The target is a plasmid pRiA4b ORF-3 family protein from Bacteroidota.

Target sequence: MTFQFKIQIKNITKPPVWRRLLIADSATFERFHEVIQAAFGWEDYHMFQFSRTGYGSDEIIGIVDEEEDDDFFMAYTKLDASKVKLSEIFQFVGQKYIYIYDFGDDWTHQITLEAILDDTILNPELLAGKGACPPEDCGGVWGYANLKDILSDNKHPEYKEMKKWLGLKPKQEWDPNFFDLEKQQIAVRQS

Starting minibinder: MSPKGRQMLRWLQRDYALDDFRYNRARAQLPHAKDPARTRGEMAQAQERMDTLAFFIAEVLAR

All structures and binding outcomes here are computed predictions, and none has been measured.

The first candidate is Arg49Tyr/Glu59Lys/Arg63Asp. In the starting design, our initial template, Arg49 hydrogen-bonds to the backbone of target Gly104, Glu59 hydrogen-bonds to target Tyr76, and Arg63 rests against target Glu68. The prediction is a far worse binder, with no reliable placement on the target. Putting an aspartate beside an acidic loop may cause repulsion, though any of the changes could be responsible.

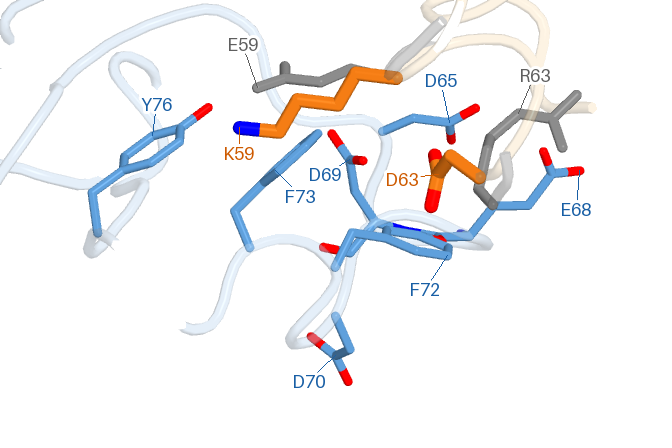
Arg63Asp and Glu59Lys, overlaid on the template's pose near target Glu68, Asp69 and Tyr76, with old side chains in gray, new ones in orange and target residues in blue. Only one of the repeated predictions is pictured each time, with dashes for its possible hydrogen bonds; some don't hold up in repeat predictions, and the text doesn't count them.

Next comes Trp11Arg/Gln45Trp/Thr52Arg. Trp11, in the binder's first helix, lies against target Tyr45, His46 and Met47. In the second helix, Gln45 grazes target Trp142 and Thr52 meets target Tyr55. Together, these changes are predicted to strengthen binding, and the candidate becomes the template.

Arg11 stays against target Tyr45 and His46, while Trp45 packs on target Trp142. Arg52 hydrogen-bonds to the target's Tyr55 and to the backbone of its Phe103 and Gly104. Aromatic packing and extra positive charge on an acidic surface could both help, but their contributions can't be separated.

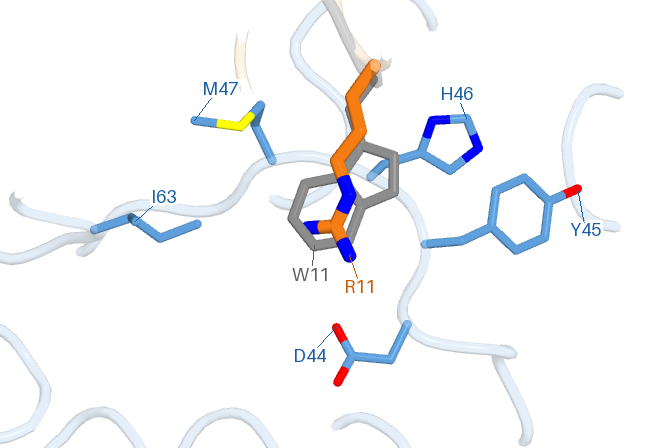
Trp11Arg beside target Tyr45, His46 and Met47.

Leu12Val/Arg14Leu/Glu59Pro alters both helices. Leu12 nestles against target Met47 and Phe103, Arg14 skims target Tyr45 and His46, and Glu59 sits against target Phe72, Phe73 and Tyr76. With these changes, predicted binding is greatly diminished, and no convincing complex emerges. Valine may be too short for its hydrophobic patch, and proline may disrupt the second helix.

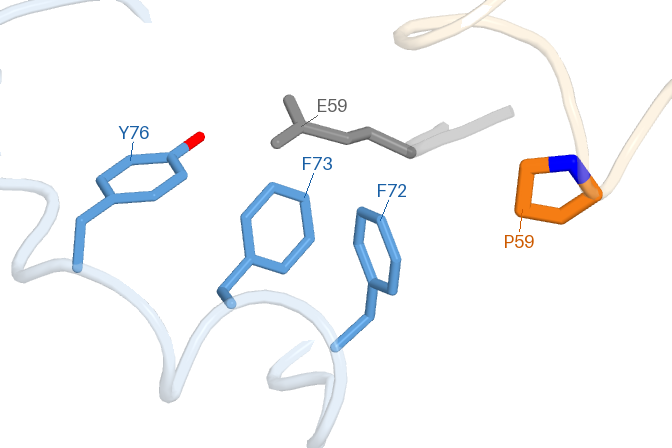
Glu59Pro, overlaid on the template's pose near target Phe72, Phe73 and Tyr76.

Gly5Ala/Arg11Ala/Arg52Tyr replaces both new arginines, along with a glycine whose backbone hydrogen-bonds to target Asp65. The result is predicted to bind more loosely than the template. Ala5 only brushes target Asp65, and Ala11 makes no lasting contact. Tyr52 packs against target Tyr55 and Phe103 without the arginine's hydrogen bonds. The lost polar contacts and positive charge plausibly outweigh that packing.

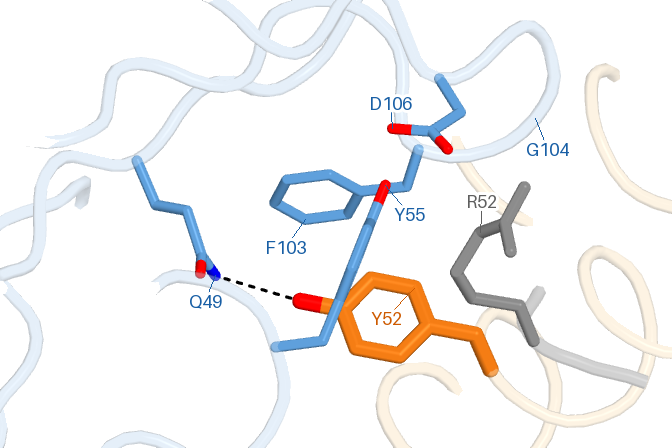
Arg52Tyr among target Tyr55, Phe103, Gly104 and Asp106.

In Lys4Arg/Glu42Lys/Glu59Met, the original Lys4 runs along target Ile63, Val64 and Asp65, hydrogen-bonding to the Val64 backbone. Glu42 leans on target Trp142, and Glu59 hydrogen-bonds to target Tyr76. The computed outcome is a steep decline, with no dependable binding position. Methionine cannot reproduce the glutamate's hydrogen bond, but the cause remains unresolved.

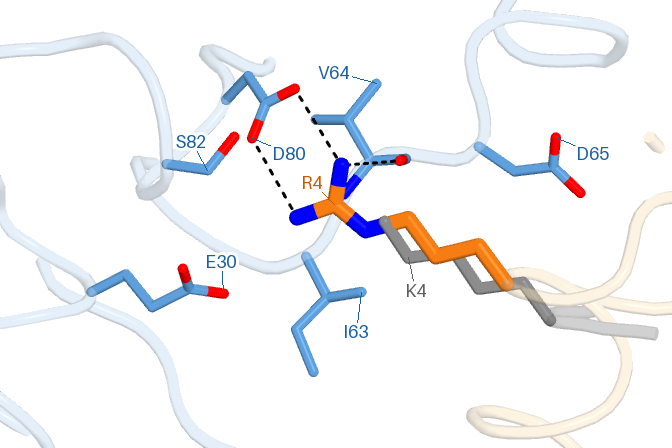
Lys4Arg near target Ile63, Val64 and Asp65.

Met8Ile/Arg14Glu/Arg22Ile concentrates on the first helix. Met8 packs against target Met47 and Ile63, and Arg14 lies at the edge of the interface. Arg22 forms a salt bridge with target Asp105 and a hydrogen bond to the backbone of target Asp137. This variant is predicted to be a much weaker binder and has no well-defined pose. Removing positive charges and adding a negative one probably suits this aspartate-rich region poorly.

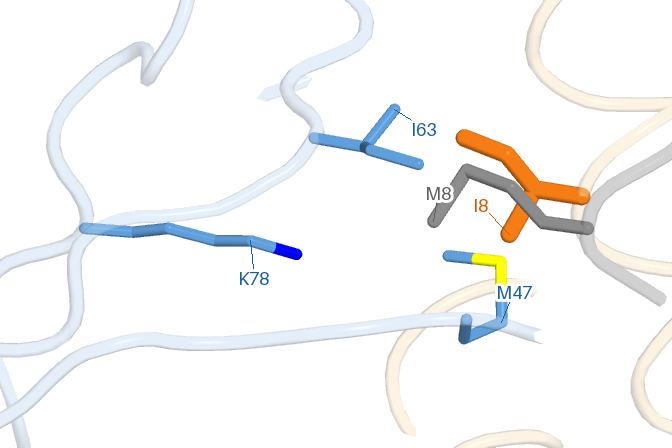
Met8Ile beside target Met47 and Ile63.

Arg52Met is a single change to the residue that hydrogen-bonds to target Tyr55 and the Phe103 and Gly104 backbone, and also touches target Asp106. The prediction is a far worse binder, lacking a credible docked structure. Methionine is long and flexible too, so length alone seems unable to replace arginine's charged, hydrogen-bonding tip.

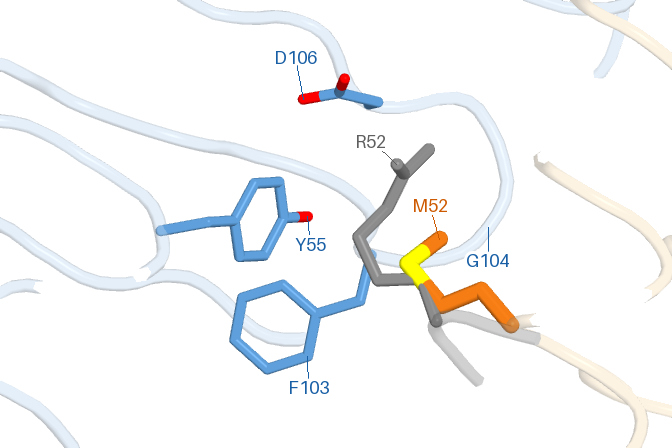
Arg52Met near target Tyr55, Phe103, Gly104 and Asp106.

Arg52Tyr, now on its own, puts an aromatic ring in place of that same arginine next to target Tyr55. It is predicted to weaken binding sharply, again leaving the pose uncertain. This supports a preference for arginine in this template. The contacts don't explain why tyrosine fares less badly when accompanied by Gly5Ala/Arg11Ala.

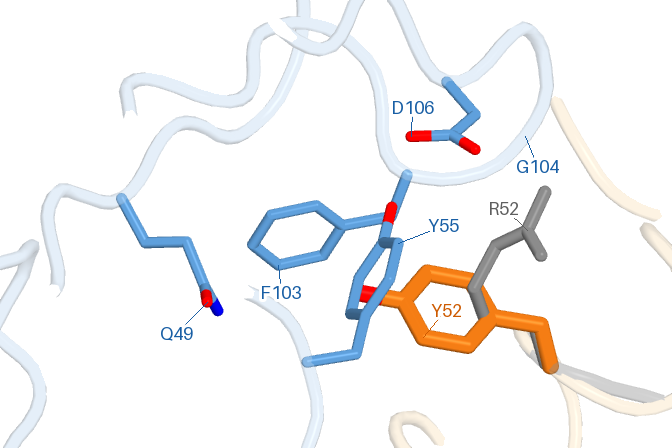
Arg52Tyr, overlaid on the template's pose among target Tyr55, Phe103 and Asp106.

Arg49Gln changes a second-helix residue that now touches target Gly104 and hydrogen-bonds to the backbone of target Gly139. With glutamine here, predicted binding is enhanced, and this becomes the template.

The binder's Gln49 keeps the Gly104 contact. Elsewhere, Arg11 gains a hydrogen bond to the backbone of target Tyr45 and packs on target Met47, while binder Asp19 reaches target Gly104. A smaller side chain may let the helices settle differently. Arg52 loses its hydrogen bonds to the target backbone, so those particular bonds seem dispensable.

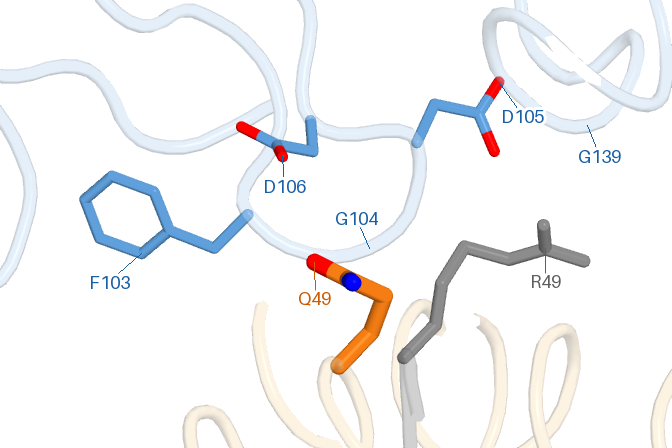
Arg49Gln near target Gly104, Asp105 and Gly139.

The next candidate is Met8Ala/Arg14Lys/Phe56Tyr. Met8 contacts target Met47 and Ile63, Arg14 now forms a salt bridge with target Asp137, and Phe56 packs against target Tyr55 and Phe103. The resulting binder is predicted to be about as tight as the template, which stays in place.

Ala8 keeps only target Met47, and Lys14 has no persistent partner. Tyr56 retains target Phe103 and hydrogen-bonds to the target's Gln49. That new bond may offset the losses, or these positions may simply tolerate such changes.

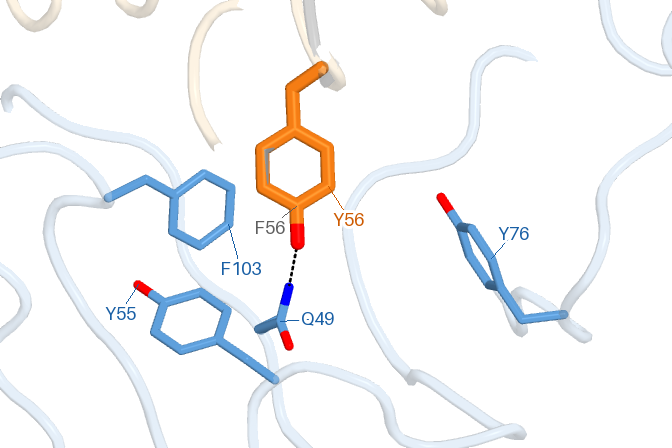
Phe56Tyr among target Gln49, Tyr55 and Phe103.

Asp15Ala removes a first-helix carboxylate that hydrogen-bonds to target His46 but sits near the like charges of target Asp102 and Asp137. The predicted outcome is a large decline, and the binder finds no clear position. The histidine interaction apparently matters more than any relief from repulsion.

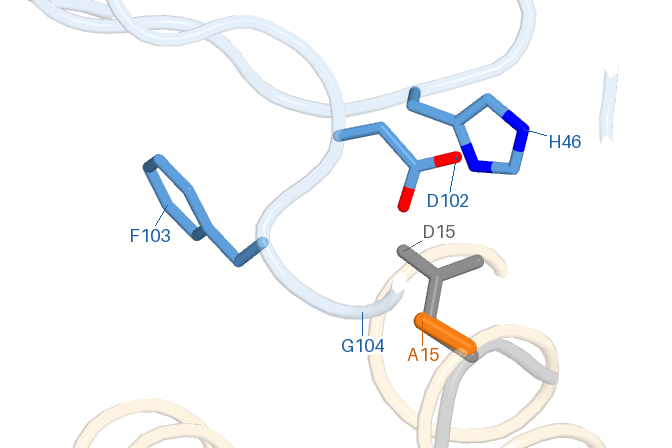
Asp15Ala, overlaid on the template's pose near target His46 and Asp102.

Asp15Asn swaps the same partner of target His46 for a neutral residue of similar shape. This variant is also predicted to be a much weaker binder, without a trustworthy pose. Since neither alanine nor asparagine substitutes, the carboxylate itself seems important, perhaps as a strong hydrogen-bond acceptor for the histidine.

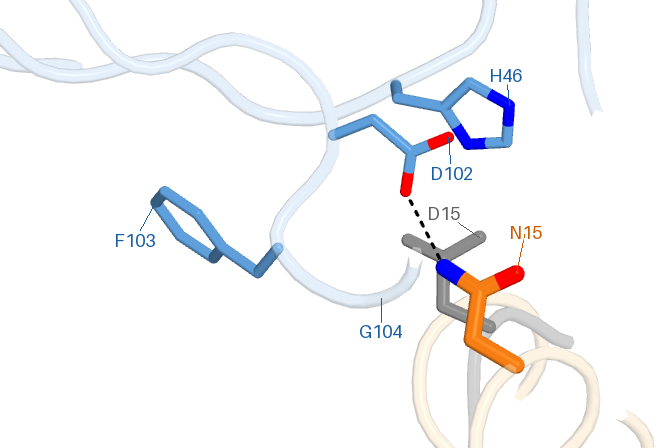
Asp15Asn near target His46, Asp102 and Gly104.

In Met8Arg/Arg40Ala/Glu42Gln, the outgoing Met8 touches target Met47 and Ile63, Arg40 has no regular target contact, and Glu42 rests on target Trp142. The prediction is a far worse binder. Arg8 keeps target Met47 and gains a salt bridge to target Asp69, but loses Ile63 and approaches the target's positive Lys78. Gln42 still meets target Trp142, and Ala40 makes no steady contact. A charge may fit badly at the largely hydrophobic position 8, although that change isn't isolated.

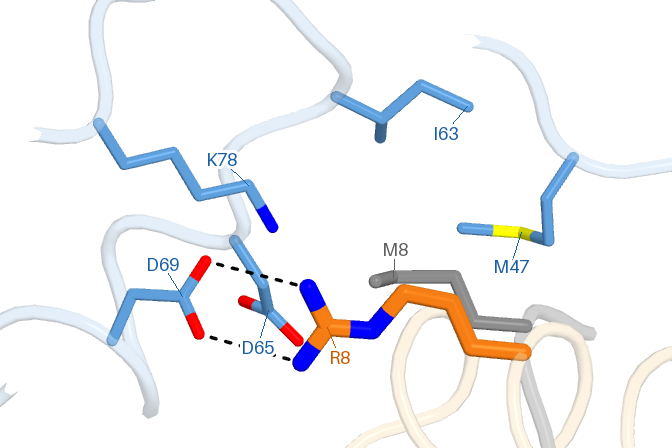
Met8Arg among target Met47, Ile63, Asp69 and Lys78.

Gly5Arg/Leu18Lys/Lys34Ser replaces the glycine that hydrogen-bonds to target Asp65, a leucine resting on target Asp137, and a loop lysine with no consistent target contact. These changes are predicted to strengthen binding, giving a new template.

Arg5 forms a salt bridge with target Asp65. Lys18 forms salt bridges with the target's Asp102, Asp105 and Asp137 and packs against its Gly104, while Ser34 remains without a partner. Matching charges to these acidic sites is the likely benefit, though no single change can take the credit.

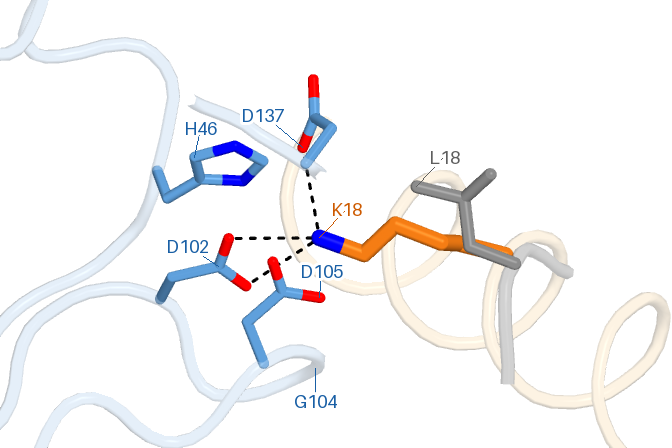
Leu18Lys among target Asp102, Asp105 and Asp137.

Arg11Gln changes a residue that now hydrogen-bonds to the backbone of target Asp44 and His46 and lies across target Tyr45, His46 and Met47. In its presence, predicted binding is diminished. Gln11 holds on only to His46, and binder Lys18 loses its contact with target Gly104. Glutamine probably lacks the reach and charge to engage the whole loop.

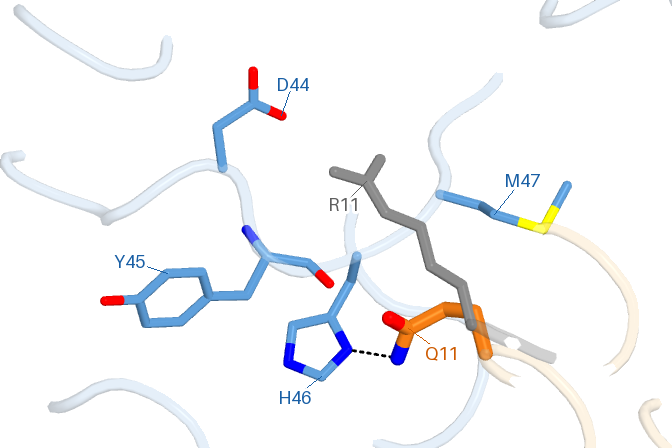
Arg11Gln beside target Asp44, Tyr45, His46 and Met47.

The best design therefore carries Gly5Arg/Trp11Arg/Leu18Lys/Lys34Ser/Gln45Trp/Arg49Gln/Thr52Arg. It has a confidently modelled interface and is predicted to bind far better than the starting design.

Final sequence: MSPKRRQMLRRLQRDYAKDDFRYNRARAQLPHASDPARTRGEMAWAQEQMDRLAFFIAEVLAR

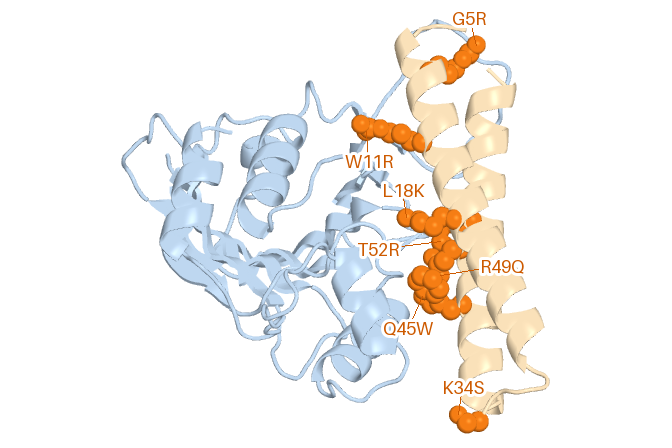
The final complex, with the target in pale blue, the binder in pale orange and side chains that differ from the start as orange spheres.

The predictions favor a binder that meets this target's acidic patches with well-placed positive charges: Arg5 at target Asp65, and Lys18 and Arg22 at the cluster of target Asp102, Asp105 and Asp137. Single changes give the clearest support for Arg11 along the target's Asp44 to Met47 loop, Arg52 beside target Tyr55, glutamine over arginine at binder position 49, and Asp15 facing target His46 despite its acidic neighbors.

Hydrophobic packing completes the modelled interface, with Met8 and Leu12 on target Met47, Leu12, Leu53 and Phe56 on target Phe103, and Trp45 on target Trp142. The predictions argue against neutralizing Asp15, shortening Arg11, or replacing Arg52 with methionine or tyrosine. More tentatively, because the evidence comes from combined changes, they favor keeping position 8 uncharged and preserving Glu59's hydrogen bond to target Tyr76.